The surface this nanobody covers is a stretch of β-strands and adjoining loops, where hydrophobic side chains lie among acidic and other polar ones. It belongs to a DUF3558 domain-containing protein from Mycobacteriales.

Target sequence: MMDVGGRVSVSAIAAGVMLAGSLAAPGIASADEILPTGPNGVTYIRTESGRTLCGIEGDAVNCTVQFVNPPVASSGDIANSVTLNQNGSLTYLAADLGVIDPPHTVRYDQTYIANGWAVEAFEDGTRFTNNRTNEGFWVSVTDVNALGQM

Starting nanobody: EVQLVESGGGLVQPGGSLTLSCAASGFTFSDYQMAWYRQAPGKKRELVAGISSYGFPLLMDSVKGRFTISRDNAKNSVYLQMNSLRAEDTAVYYCATSKGFFNLASEDGADLWGQGTLVTVSS

Predicted complex (target, then binder):
């Protein structure tokens, strides 16, 4: 069962140089980075653009997002965040997370493991998959979708 | 037996302040997330603020800048400091434990609730 083929995303682009030694970079780009969990049980991340900031705990992720067209939260307020539950459900809310630990910046085209979630960052959004339930989610400034079990 | 007992409610004028306290017993308080919810007449109970077992707070936008949540694990207590109170803050306030820090806004909210303390903001 070897999934983590996160990819070595970028490898080979610079055509032109291979001259001497074979350039094998085994394992480097395929290794998922494991992010540490802070003392409150939460790992914080932000995207490279800074428009999405998430706290990740074992059974849920909350992301504060600068939504282009913000949805309405169940309270009736304009939402600024979304909670992704390990059971596949989404809840939008209007809330402030308060003071948090400095987040780790997740780089595009890389995969991270945080608190039992796989986090895959891309220029147009971020995918979260809970590793125990396999429920997946897509989070971006334009839309958020539950993807079902992956 | 697990219990959560709120105190500190009362009548206050708009612009005033109150501190609510919640004393917890019957469980290892320092391991649990805690929250304050409120319910105004005719409305659904709503989350006001949460605080993780390590003291990390979450505040709903309706109270950000006016309310502060804190906990004292040595006294098994959680507190809600309410400043700049408005008529729309009138409600029964409930102390609660939560199933997880980020699940606080879900329909299933907290697992255990106190009996509530009434806050009335009125001139």

All structures and binding effects here are computed, and none has been tested experimentally. Numbering runs sequentially along each chain, without an antibody scheme, and residues are the binder's unless marked as the target's. Each variant is built from and compared with the reference, the best design so far.

In CDR3, G100 grazes target E57. Does G100S leave binding better or worse? Far better, by prediction, and the variant becomes the reference. S100 hydrogen bonds to target E57, and N103 gains a bond to the backbone of target D59, although D61 loses its packing against target A95. The small hydroxyl probably anchors the loop to the carboxylate.

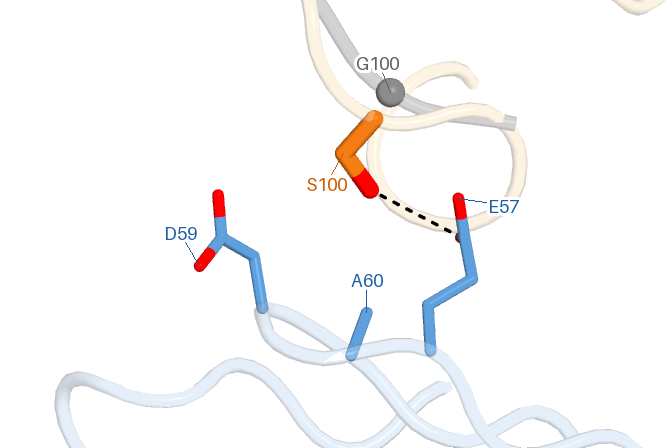
G100S beside target E57, D59 and A60, with the old side chain gray, the new one orange and target residues blue. Throughout, dashed lines are the polar contacts of just the one model drawn; only those that persist from model to model count as bonds in the text.

S100A removes the hydroxyl that bonds to target E57. Tighter or looser binding? Much looser, the prediction says. No reliable pose emerges. The lost bond probably contributes, though glycine also lacks it and still gives a pose.

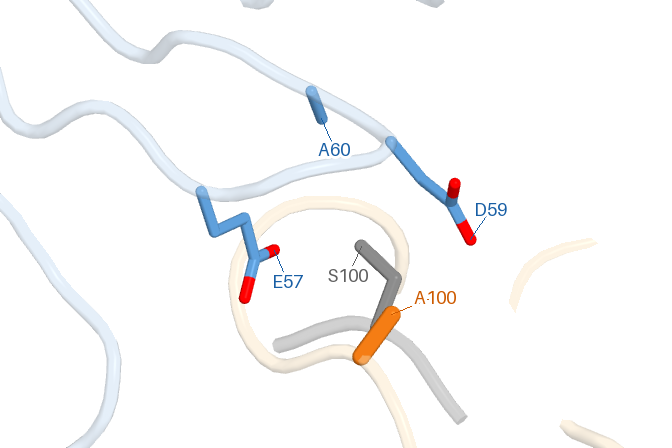
S100A beside target E57, D59 and A60.

N103 hydrogen bonds to target N85 and the backbone of target D59. Could N103A weaken the interaction? Yes, a large loss is expected. Alanine only brushes target A60 and N85, which suggests that the amide's polar contacts matter.

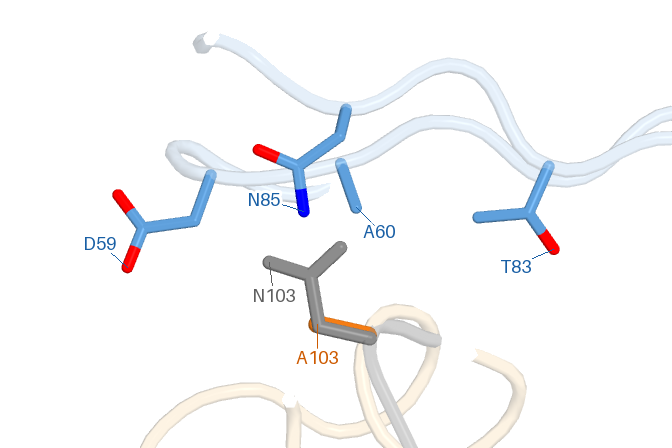
N103A near target D59, A60 and N85.

F101 bonds to target E57 through its backbone. What does F101H do to the bound state? It is predicted to be strongly destabilised, with no dependable pose. Histidine could make the same backbone bond, so the contacts do not explain this.

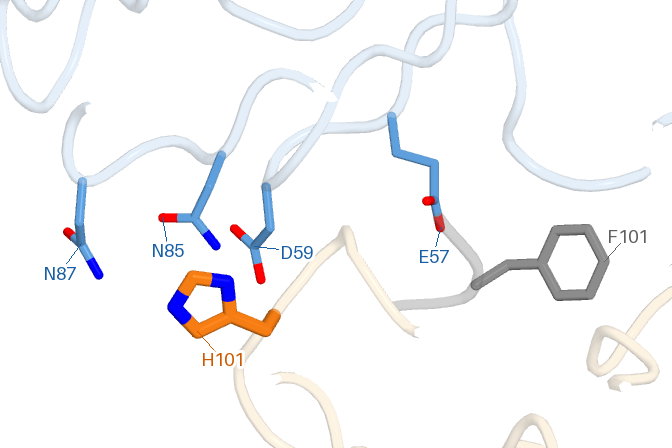
F101H laid onto the reference pose, near target E57, D59 and N87.

N103Y + E107R replaces the amide bonded to target D59 and N85 and a glutamate that skims target T91. Is binding increased, decreased or unchanged? Greatly decreased, as modelled. The nanobody sits differently, with Y103 against target N62, A95 and L97 and R107 in a salt bridge with target D77. These new contacts apparently cannot replace the original arrangement.

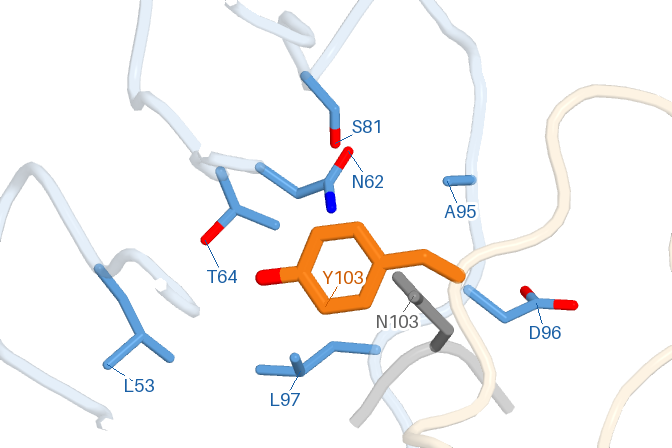
N103Y near target N62, A95 and L97, with the old binder laid onto the new pose.

Y54 rests on target P39 and N40 and bonds to the proline's backbone, while F102 lies against target V42, G55, E57 and N62. Is Y54E + F102R a better binder than the reference? No, it is predicted to be far poorer, and its placement is uncertain. Trading rings for charges probably costs packing, but either edit could be responsible.

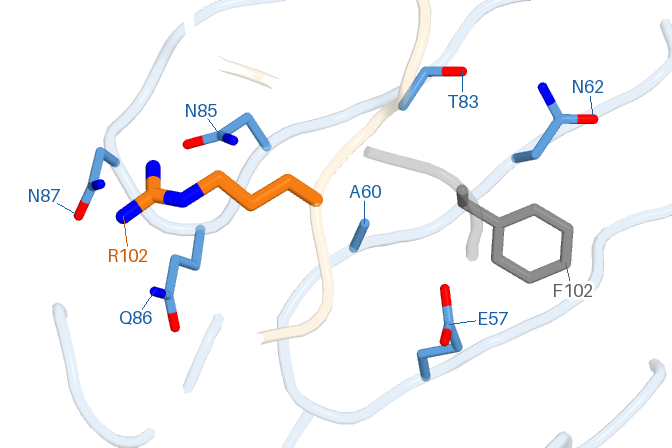
F102R laid onto the reference pose, near target E57, A60 and N62.

F102S alone takes the ring away from target V42, G55, E57 and N62. Does the nanobody bind better or worse? Far worse in the calculation, with no clear pose. Serine is probably too small and polar to cover this patch.

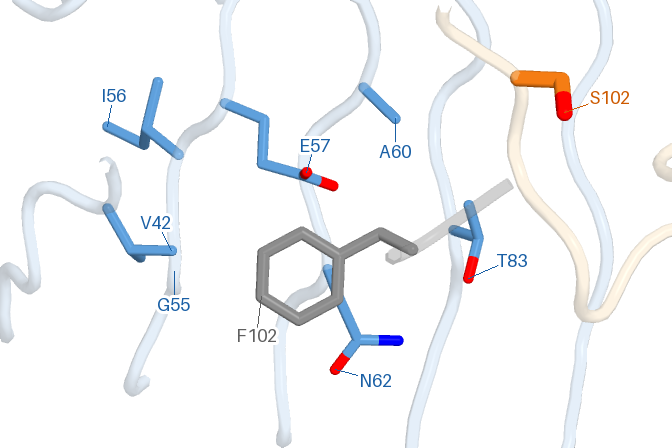
F102S laid onto the reference pose, near target V42, G55, E57 and N62.

F102D + S106T changes the same ring and a serine in slight contact with target N85 and T91. Is the grip tighter or looser? Much looser, by prediction, and no trustworthy pose results. Aspartate would give up packing and bring negative charge near target E57, though the threonine's share cannot be separated.

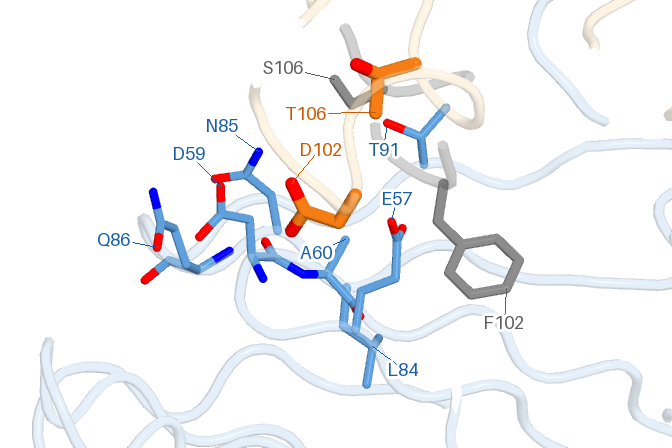
F102D + S106T laid onto the reference pose, near target E57, N85 and T91.

S100 bonds to target E57, and N103 to target D59 and N85. Could S100H + N103Y weaken the interaction? Yes, it is expected to weaken sharply. The binder cannot be placed with confidence, perhaps because rings fit poorly where short polar groups sat.

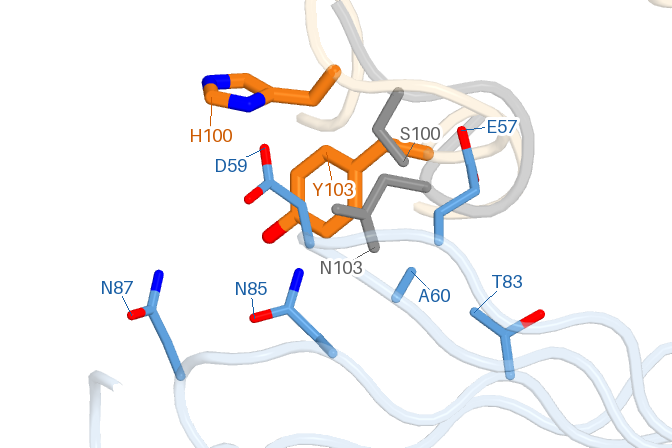
S100H + N103Y laid onto the reference pose, near target E57, D59 and N85.

S100N swaps the hydroxyl bonded to target E57 for an amide. How does the bound state fare? It is heavily destabilised in the model, leaving no reliable pose. Asparagine can also donate hydrogen bonds, so size and geometry seem to count alongside polarity.

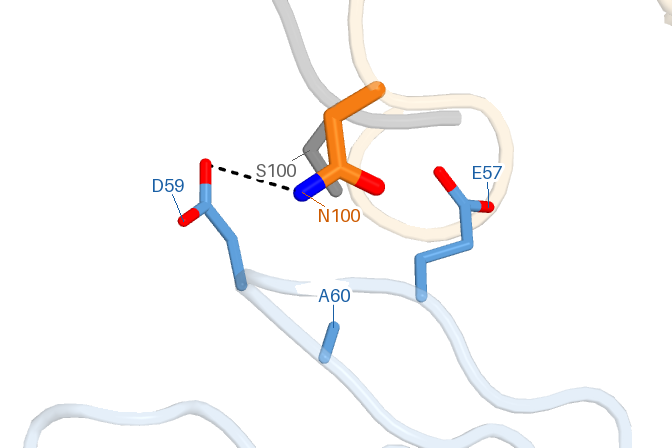
S100N beside target E57, D59 and A60.

In the reference's CDR2, F56 leans on target G98 and I100. Does F56Y increase binding, decrease it or leave it unchanged? Predicted binding increases, and this becomes the reference. Y56 meets target N40, D61 regains target A95, and N103 adds a hydrogen bond to target Q86. A ring with a polar tip may suit these partly polar loops.

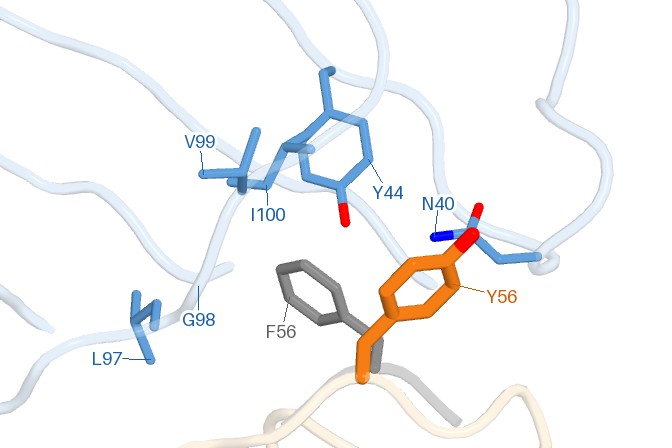
F56Y near target N40, G98 and I100.

P57 lightly touches target D96, L97 and G98, and A105 sits against target L93. Is P57T + A105F the better binder? Yes, by prediction, and both edits are carried forward. T57 forms a backbone hydrogen bond with target G98, while F105 spans target N62, L93 and L97. L47 and L58 gain packing on target L93 and A95, respectively. N103 loses target N85 and shifts its bond from the backbone to the side chain of target D59. Replacing proline frees a backbone NH and phenylalanine buries more hydrophobic surface, so either edit may help.

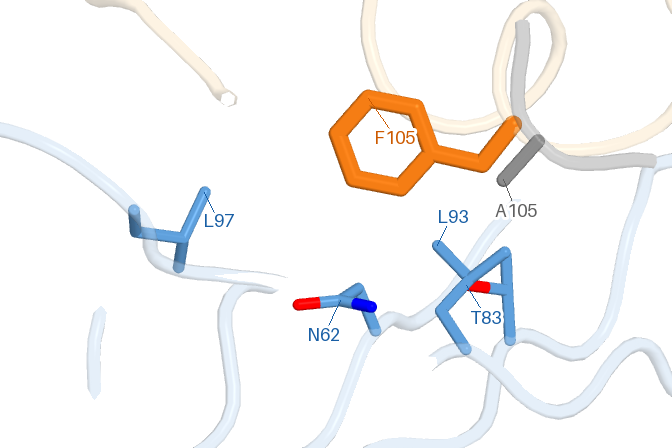
A105F among target N62, T83, L93 and L97.

F102 now covers target V42, G55, I56, E57, A60 and N62. With F102L, does the nanobody hold its target better or worse than the reference does? Far worse, as computed, with no convincing pose. Hydrophobicity alone appears insufficient, and the patch may need a broad, flat ring.

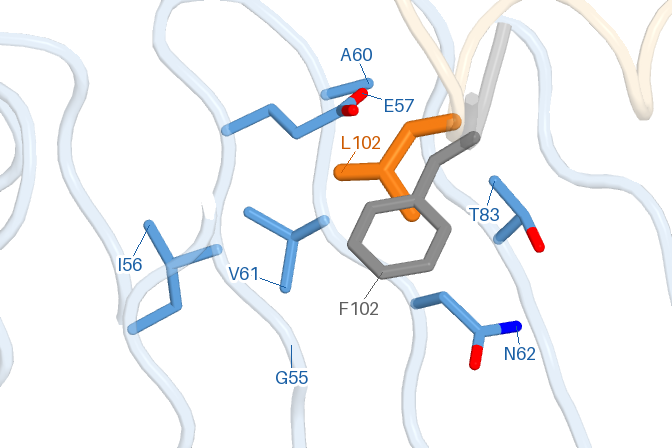
F102L laid onto the reference pose, near target G55, I56, E57 and N62.

L58 nestles against target A95 and L97, and N103 bonds to target D59 and the backbone of target Q86. Tighter or looser after L58K + N103L? Much looser is the prediction, and the pose is unresolved. One edit puts charge on a hydrophobic contact and the other removes a bonding amide, so both are plausible causes.

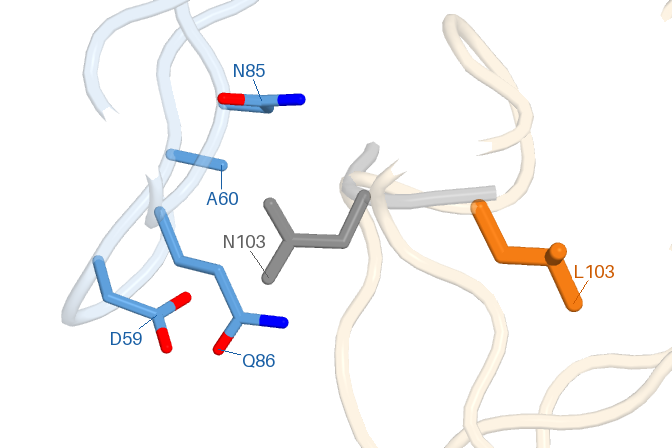
N103L laid onto the reference pose, near target D59, N85 and Q86.

Y54 contacts target P39 and N40, and L59 pairs backbone to backbone with target D96. Could Y54R + L59Y weaken the interaction? Yes, the expected loss is large. Both positions keep their hydrogen bonds, but R54 no longer packs against target P39. L47 leaves target L93, and N103 trades its bonds to target D59 and Q86 for one to target N85. The cost may be spread across the interface.

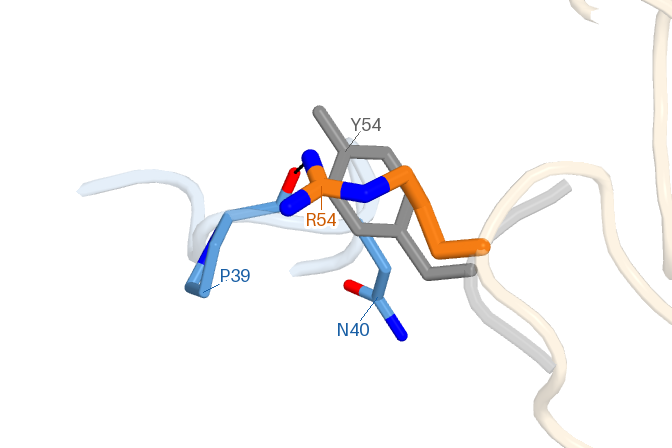
Y54R beside target P39 and N40.

L58M + F102R alters the leucine on target A95 and L97 and the ring on the patch around target G55. What happens to the bound state? It is predicted to be severely destabilised, without a credible pose. Given the other variants at 102, arginine is the likelier cause, although methionine is not tested alone.

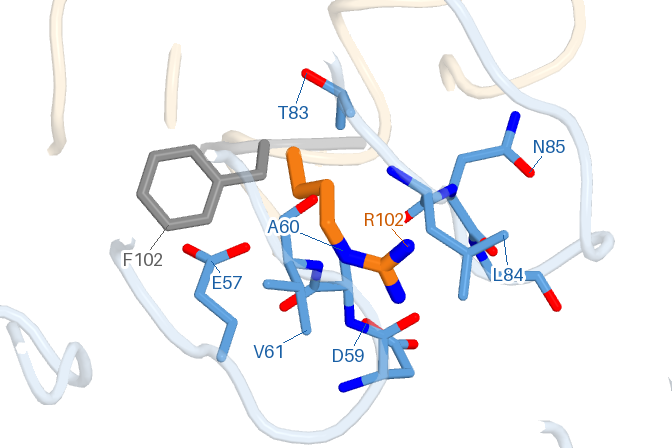
F102R laid onto the reference pose, near target E57, D59 and T83.

G109 just reaches target Q86. With G109K, is binding increased, decreased or unchanged? Decreased, in the model. Lysine lies against target N85, S106 bonds to target T91 and M60 meets target A95. However, L47 loses target L93, and N103 exchanges its bonds to target D59 and Q86 for one to target N85. These losses may outweigh the gains.

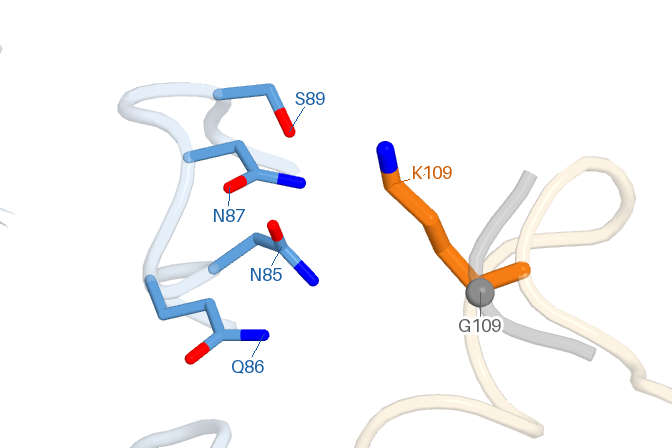
G109K near target N85, Q86 and N87.

N103H replaces the amide bonded to target D59 and Q86. Is this a better binder than the reference? No, it is predicted to be much poorer. Histidine touches target D59 and bonds to its backbone but loses target Q86, while M60 gains target A95 and L47 loses target L93. The ring seems unable to bridge the two loops as asparagine does.

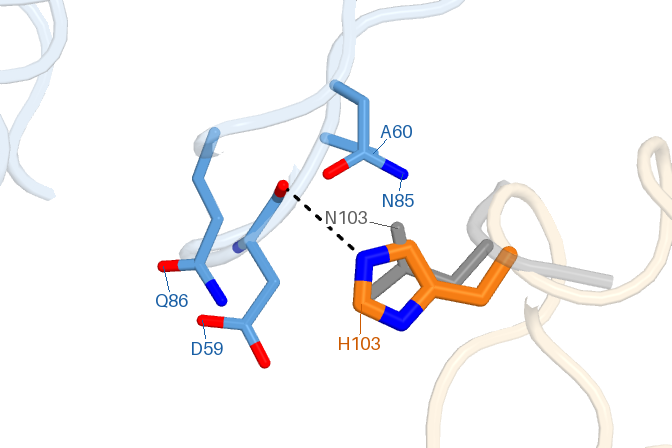
N103H near target D59, N85 and Q86.

The best design overall carries F56Y + P57T + G100S + A105F. It is predicted to bind far better than the start, with a confidently modelled interface.

Final sequence: EVQLVESGGGLVQPGGSLTLSCAASGFTFSDYQMAWYRQAPGKKRELVAGISSYGYTLLMDSVKGRFTISRDNAKNSVYLQMNSLRAEDTAVYYCATSKSFFNLFSEDGADLWGQGTLVTVSS

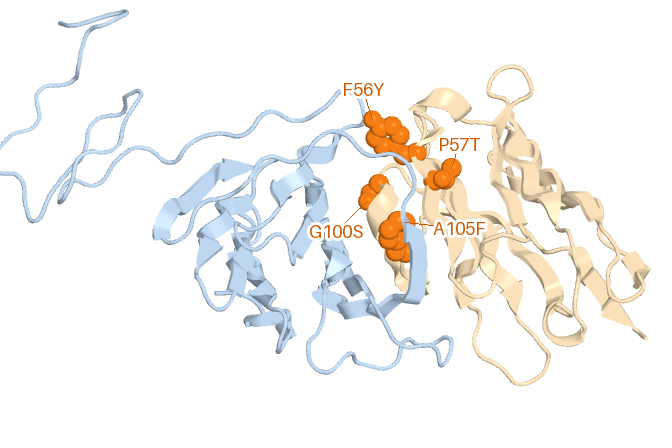
The final complex, with the target pale blue, the binder pale orange and side chains that differ from the start as orange spheres.

The predictions favor a closely fitted CDR3. It has serine at 100 to bond with target E57, phenylalanine at 102 to cover the patch around target G55 and A60, and asparagine at 103 to link target D59 and Q86. Phenylalanine is also preferred to histidine at 101, for unclear reasons. A ring at 105, over target L93 and L97, and threonine at 57 are supported as a pair.

Outside CDR3, they favor tyrosines at 54 and 56. Y54 rests on target P39 and N40, and in the final model Y56 lies against target I100 and D101 and bonds to the latter. The backbones of T57, L59 and D61 pair with target G98, D96 and A94, with hydrophobic L58 alongside.

The changes to avoid are charged or smaller side chains at 102 and, among those tried, any replacement of S100 or N103. Lysine at 109 is also disfavored, as are charges at 54 and 58, though those two positions are changed only alongside other edits.